Client: A lone valine sits among arginines and glutamates at a site on reverse transcriptase from Macrosiphum euphorbiae. I have a 66-residue minibinder designed against it.

The target sequence: MVIAGLVPAHLLAWERSERHRRKSEEDQERLKDVIREEVIHKWQQEWNREPNGQWTRSLIKDLSAWVNRKHGTVDFHTTQMLSGHGCFGKYLWRFKKLDNPRCIDCGEPTDDAEHVMFRCGRWERDRRALEVELEEPIGANNIVEIMLKRNTNWEAVKRFIGRVQFRREEEERVRQKRNH

The starting binder: PSLKEKLEAVLEKARAAKTPEEKEAVKQEAKAIMYEALREWDNGELTDDEFKELDQIFMEIMREAQ

The predicted pose of the binder on its target:
Amino acid sequence: MVIAGLVPAHLLAWERSERHRRKSEEDQERLKDVIREEVIHKWQQEWNREPNGQWTRSLIKDLSAWVNRKHGTVDFHTTQMLSGHGCFGKYLWRFKKLDNPRCIDCGEPTDDAEHVMFRCGRWERDRRALEVELEEPIGANNIVEIMLKRNTNWEAVKRFIGRVQFRREEEERVRQKRNH
Amino acid sequence: PSLKEKLEAVLEKARAAKTPEEKEAVKQEAKAIMYEALREWDNGELTDDEFKELDQIFMEIMREAQ
């Protein structure tokens, strides 16, 4: 929902009701924008209270900045990074595709999206090349802000994520074939 | 000159840069040097410690040219 930028249905219903309630006011185009801003504010409050999806919430902190962005598409691998759902040892272990969540590359006990993107030594050189291109270091605390800053940053991060996850997926497929 | 000497010279330029154009030129010069450092590191021609030293200078250049 948040990653896709889709406003929850109950807030869309509130928006329609509020537009109807205020239909006699002047400057309906400005009112439309004011009401939409309130919708995003309400959504932000719900997001801040959401008990699930802590990883995604740590990345996408500001819904207004996310949904109003002027660049950047979210592809399959970017979705994996933002959700933590995909070719990660922790995720595959949780859904019984692996026997343990450990990173086979570096031995980290929990191979999750944060580990892969920011800490795994196998990808250190690729990560440093990305950081040179971005002109700053990356972490969970700033990666989305960096992507939102400019389109070239978004595309650089997307290329890094895509390269890392493509190689990891291919290697996982090979390992799975060998075990059968 | 060594990659370290090159980066140190660019750091001095970063400290002197005043206009957005000067700052951008400095950043591009530093990035070109670092892409060479990344190639040498990948090829085993720089140790991890040598690369980290260059990277620290690079990050200081980026802070100065903001």
């Amino acid at each position: 929902m948040v990653i896709a930028g889709l406003v929850p249905a109950h807030l869309l219903a509130w928006e329609r009701s509020e537009r109807h309630r205020r239909k006699s006011e002047e400057d309906q185009e400005r009112l439309k924008d004011v009401i939409r801003e309130e919708v995003i504010h309400k959504w932000q409050q719900e997001w801040n209270r959401e008990p699930n999806g802590q990883w995604t919430r740590s990345l996408i902190k500001d819904l207004s900045a996310w949904v109003n962005r002027k660049h950047g598409t979210v592809d399959f691998h970017t979705t994996q990074m933002l959700s933590g759902h995909g070719c990660f040892g922790k995720y595959l272990w949780r859904f019984k595709k692996l026997d343990n969540p450990r990173c086979i590359d570096c031995g980290e006990p929990t191979d999750d999206a944060e580990h892969v993107m920011f800490r795994c030594g196998r990808w250190e050189r690729d990560r440093r090349a990305l950081e040179v291109e971005l002109e700053e270091p990356i972490g969970a605390n700033n990666i989305v802000e960096i992507m939102l800053k400019r389109n070239t940053n978004w595309e650089a991060v997307k290329r890094f994520i895509g390269r890392v996850q493509f190689r990891r997926e291919e290697e996982e497929r090979v390992r799975q074939k060998r075990n059968h | 000159p060594s990659l370290k000497e090159k980066l140190e010279a660019v750091l001095e330029k970063a400290r002197a840069a005043k206009t957005p154009e000067e700052k951008e030129a400095v950043k591009q010069e530093a990035k070109a040097i670092m892409y060479e450092a990344l190639r040498e590191w990948d090829n085993g021609e720089l140790t991890d410690d040598e690369f980290k030293e260059l990277d620290q200078i690079f990050m200081e250049i980026m802070r100065e040219a903001q």

Consultant: That is Val132, near the end of a helix, with Glu135 on the following loop. Residues numbered above 100 here are the target's, and the rest belong to the binder, which faces the site with its second and third helices. Every structure and outcome here is computed, and none is measured.

Client: What does Lys27→Tyr do?

Consultant: It ranks far worse than the starting design. Lys27, on the second helix, lies against Glu135 and forms a salt bridge. Tyrosine has no charge to offer, and the binder gets no reliable placement.

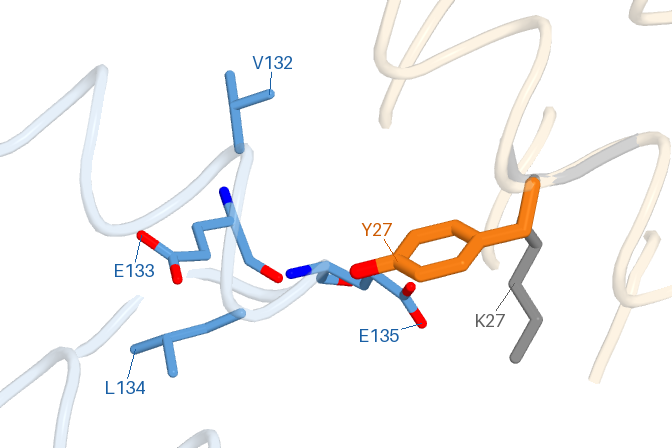
Lys27→Tyr overlaid on the earlier pose near Val132 and Glu135, with the old side chain gray, the new one orange and target residues blue. In every panel, a dashed line is a polar contact in that particular model; only those that persist from model to model count as bonds in the text.

Client: And Lys27→Glu?

Consultant: Computed binding drops sharply, again without a trustworthy pose. An acid replaces the salt bridge partner of Glu135, so repulsion is a likely cause.

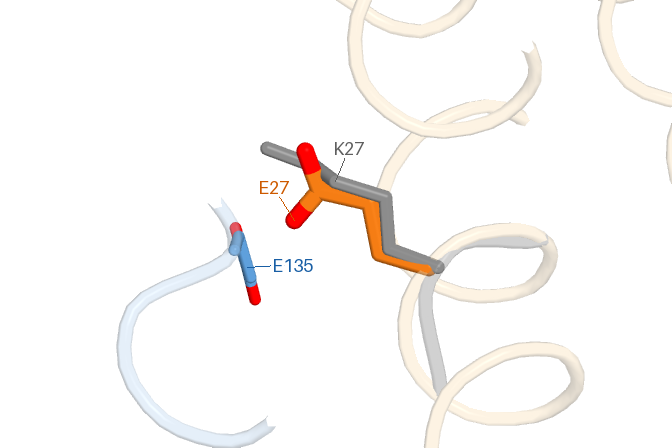
Lys27→Glu overlaid on the earlier pose beside Glu135.

Client: How about Phe51→Ala, on the third helix?

Consultant: That design ranks better and becomes the current lead. Phe51 rests on Arg128, while alanine makes no lasting contact. Asp55 now meets Arg128, though it also nears the like-charged Glu131. Met59 reaches Glu131, and Leu38 leaves Val132. Removing the ring may let this helix settle closer.

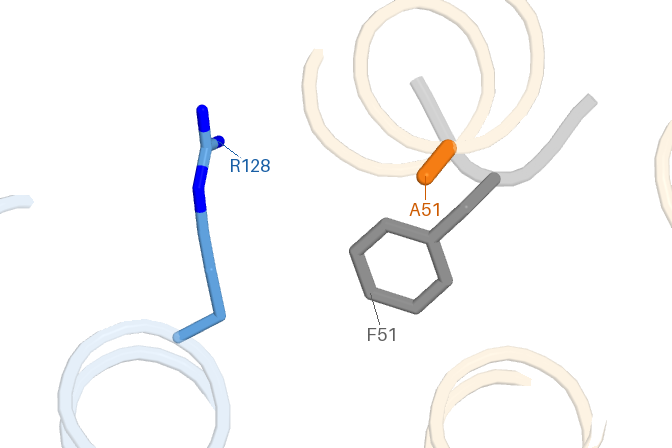
Phe51→Ala with the target's Arg128.

Client: With Ala51 kept, what about Met34→Lys?

Consultant: The modelled interaction gets much weaker, and the pose is uncertain. Met34 sits against Val132, whose nonpolar surface is probably a poor place to bury a charge.

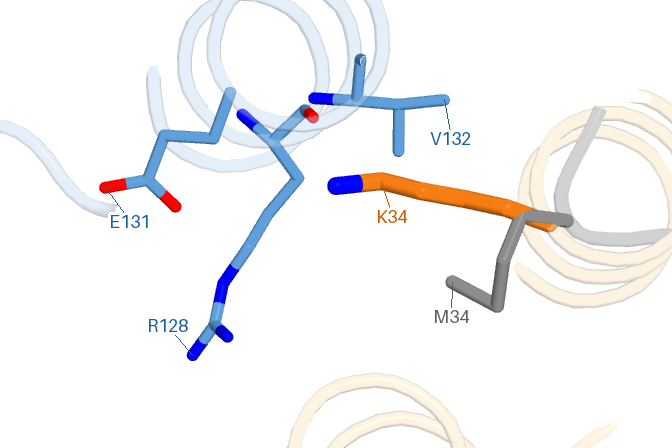
Met34→Lys overlaid on the earlier pose near Arg128, Glu131 and Val132.

Client: One turn along, Leu38→Ser?

Consultant: It ranks far below the current lead. Leucine covers Arg128 and Ala129, but serine holds no steady contact, and Tyr35 also loses Val132. A small polar group seems unable to fill this space.

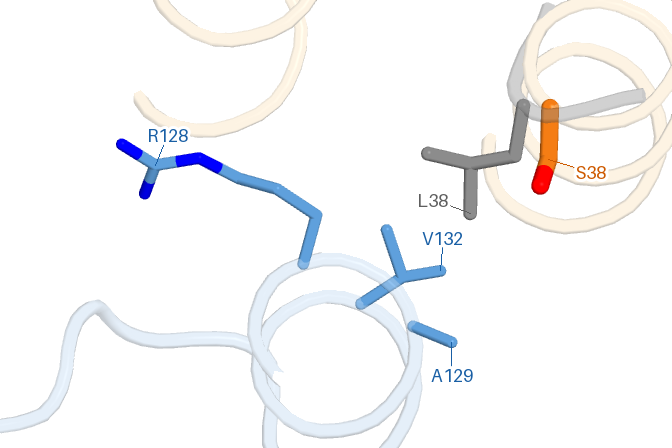
Leu38→Ser with Arg128, Ala129 and Val132.

Client: What comes of Phe58→Tyr?

Consultant: Computed binding is about level, so Phe58 stays. Either ring lies against Val132, and the hydroxyl adds a hydrogen bond to its backbone. Leu38 regains Val132 while Lys31 loses it. An extra hydrogen bond need not bring a net gain.

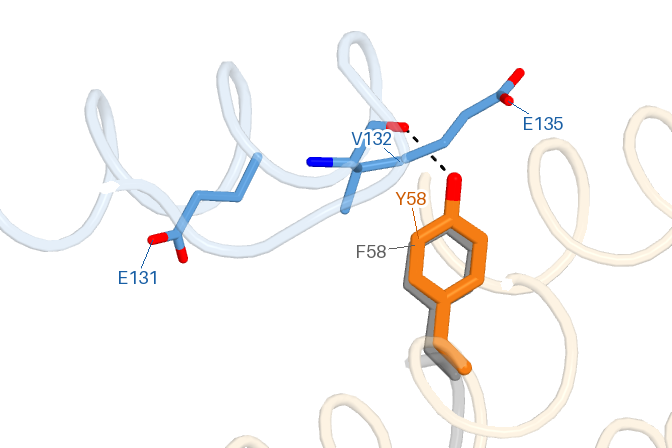
Phe58→Tyr with Glu131, Val132 and Glu135.

Client: Suppose the swap is Lys27→Asn.

Consultant: The design ranks far worse. Asparagine only grazes Glu135, the salt bridge is gone, and Leu38 and Asp55 both lose Arg128. Aromatic, acidic and neutral polar replacements all fare badly here, which points to lysine's positive charge and reach.

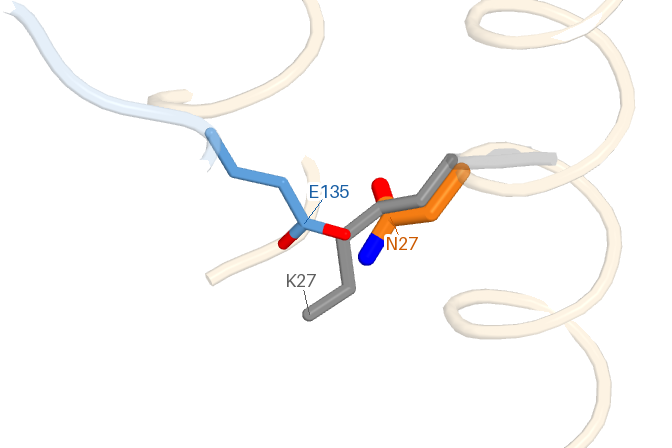
Lys27→Asn beside Glu135.

Client: What happens with Lys31→Glu?

Consultant: Computed binding falls steeply. Lys31 touches Val132, Glu133 and Glu135, hydrogen-bonding to the Glu133 backbone and forming a salt bridge with Glu135. Glutamate yields no dependable pose, plausibly because it brings negative charge to an acidic patch.

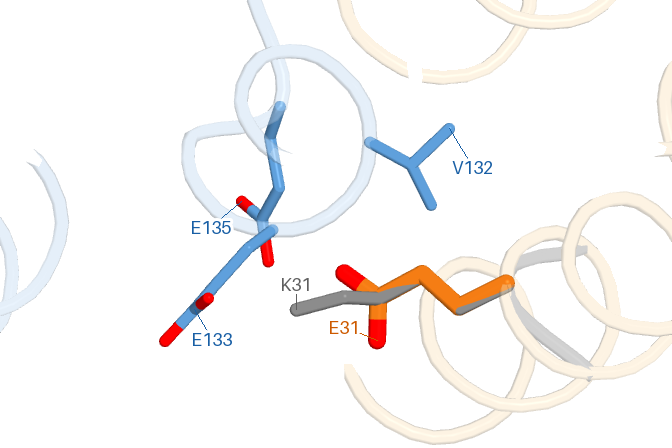
Lys31→Glu overlaid on the earlier pose near Val132, Glu133 and Glu135.

Client: And Gln28→Lys?

Consultant: The ranking hardly moves, and the swap is not kept. Neither side chain engages the target consistently. Elsewhere, a salt bridge between Asp55 and Arg128 disappears at no evident cost.

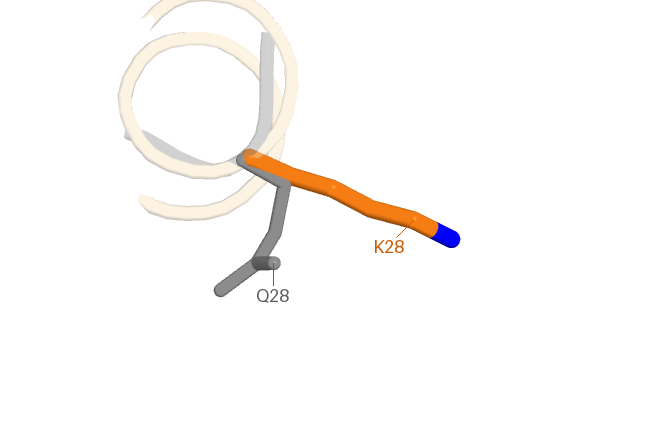
Gln28→Lys, with no target residue close enough to draw.

Client: What does Asp55→Tyr do?

Consultant: The modelled interaction gets stronger, and this design, with Ala51 and Tyr55, becomes the current lead. Aspartate pairs with Arg128 but sits close to the negative Glu131. Tyrosine lies against both and hydrogen-bonds to Glu131, while Leu38 gains Val132 and Met59 gains Glu135. Better packing and relief of repulsion probably outweigh the lost salt bridge.

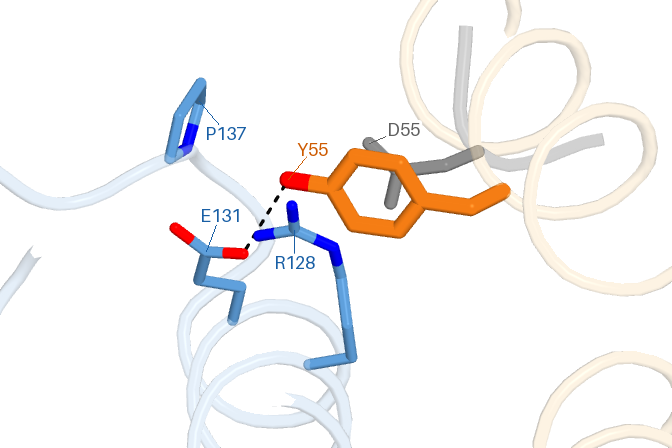
Asp55→Tyr with Arg128, Glu131 and Pro137.

Client: From there, Lys31→Leu?

Consultant: Computed binding goes down. Leucine reaches Val132 but gives up the backbone hydrogen bond to Glu133 and the salt bridge with Glu135. The nonpolar contact apparently cannot make up for them.

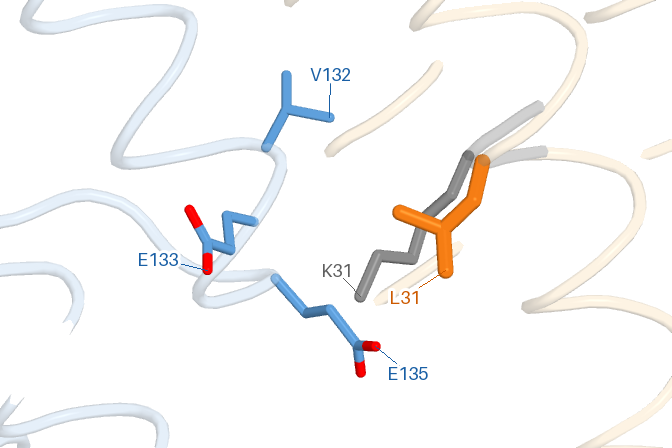
Lys31→Leu with Val132, Glu133 and Glu135.

Client: How does Gln28→Arg fare?

Consultant: It ranks about the same, so Gln28 remains. Glutamine just brushes Glu135, and arginine finds no stable contact. As with lysine here, a positive charge seems to add little without a partner.

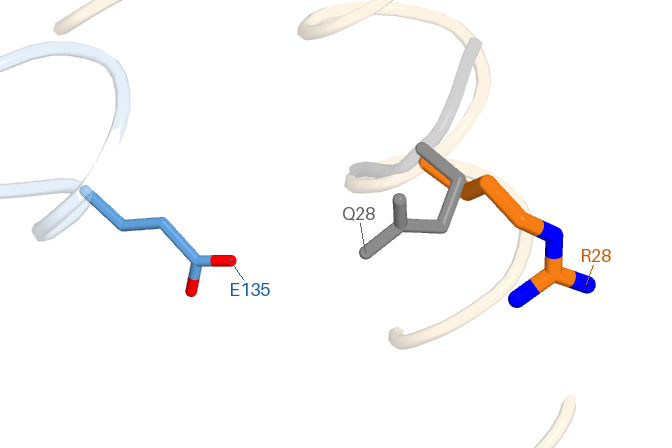
Gln28→Arg near Glu135.

Client: And Trp41→Phe?

Consultant: The modelled interaction weakens. Tryptophan spans Glu124, Arg125 and Arg128, whereas phenylalanine keeps only Arg125. Asp42 gains a salt bridge with Arg125, but Leu38 loses Val132 and Met59 loses Glu135. The broader ring likely suits these long target side chains better.

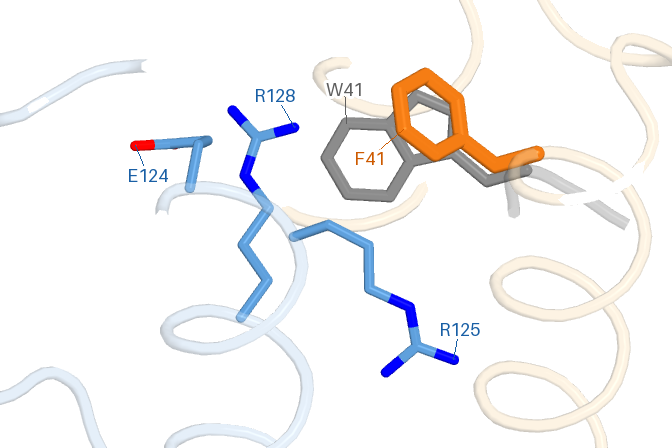
Trp41→Phe with Glu124, Arg125 and Arg128.

Client: What about Tyr55→Leu?

Consultant: Computed binding is essentially unchanged, and Tyr55 stays. Leucine still meets Arg128 but loses Glu131, hydrogen bond included. That suggests tyrosine's advantage over aspartate comes more from being uncharged and packing well than from its hydroxyl.

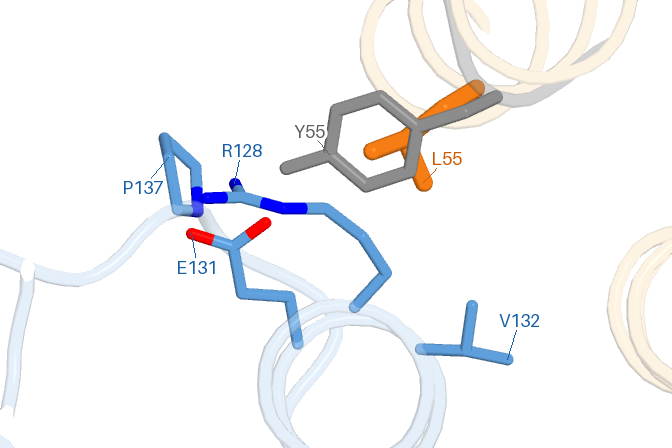
Tyr55→Leu with Arg128, Glu131, Val132 and Pro137.

Client: Near the binder's C-terminus, Met62→Glu?

Consultant: This design ranks much worse. Both side chains touch Glu135, but glutamate sets a like charge beside it, and Met59 loses its contact there too. Repulsion is the natural reading.

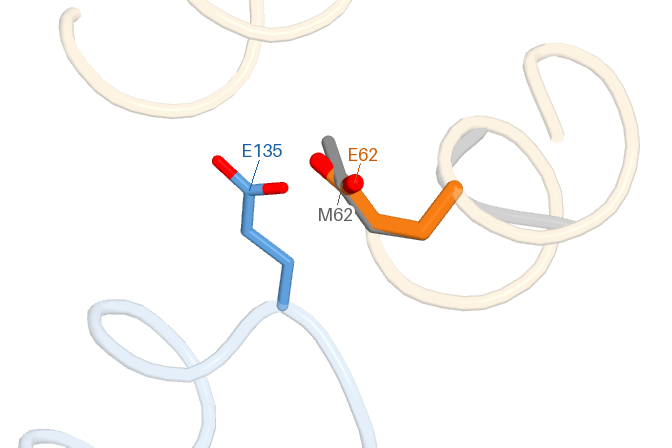
Met62→Glu beside Glu135.

Client: What does Asp42→Glu change?

Consultant: The modelled interaction holds steady, and Asp42 is retained. Both acids merely skim Arg125, so the extra length gains nothing visible.

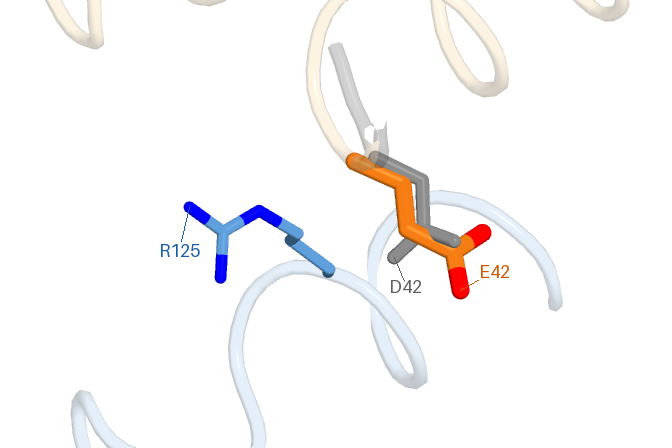
Asp42→Glu near Arg125.

Client: And Lys31→Asn?

Consultant: Computed binding goes far down. Asparagine hydrogen-bonds to Glu135 but loses the salt bridge and the hold on Glu133, and Met59 slips off Pro137. Together with glutamate and leucine, this suggests the position needs a long, positively charged donor.

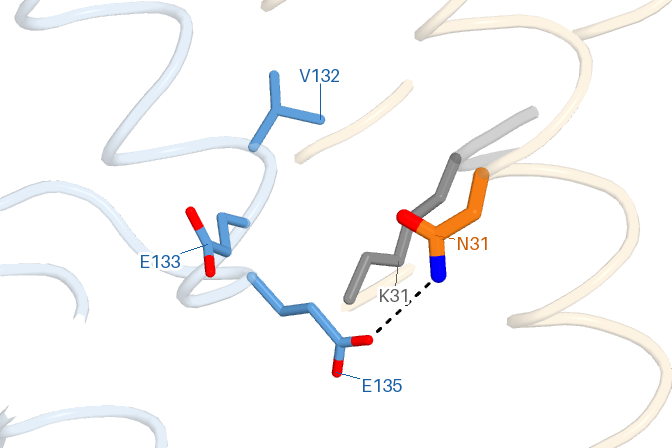
Lys31→Asn with Val132, Glu133 and Glu135.

Client: Which design is best overall?

Consultant: The one carrying Phe51→Ala and Asp55→Tyr. It ranks far better than the start, and its interface is predicted with confidence.

Its sequence: PSLKEKLEAVLEKARAAKTPEEKEAVKQEAKAIMYEALREWDNGELTDDEAKELYQIFMEIMREAQ

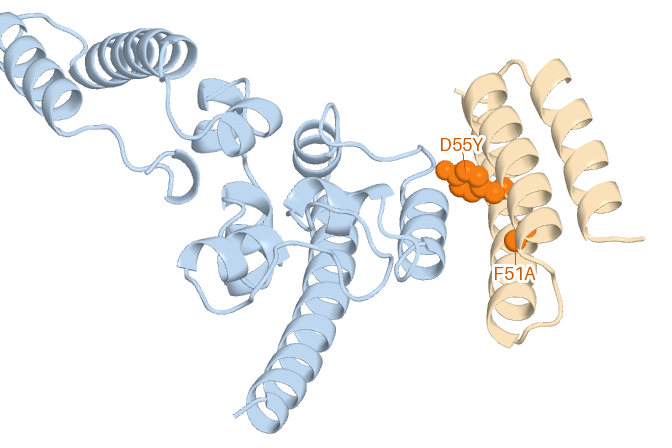
The final complex, with the target pale blue, the binder pale orange and the side chains that differ from the start as orange spheres.

Client: So what does this target want from a binder?

Consultant: The predictions favor lysines at 27 and 31 to pair with Glu135, with Lys31 also reaching the Glu133 backbone. Around Val132 and Ala129 they favor nonpolar bulk: Met34, Leu38 and a ring at 58, either phenylalanine or tyrosine. Tyr35 and Met59 also make contact, though no swap tests them.

On the Arg128 side, they favor the broad ring of Trp41, alanine over phenylalanine at 51, and an uncharged packing residue such as tyrosine or leucine at 55. Positions 28 and 42 tolerate the swaps tried.

They argue against acids facing Glu135 at 27, 31 or 62, neutral replacements for either lysine, a charge at 34, and smaller side chains at 38 or 41.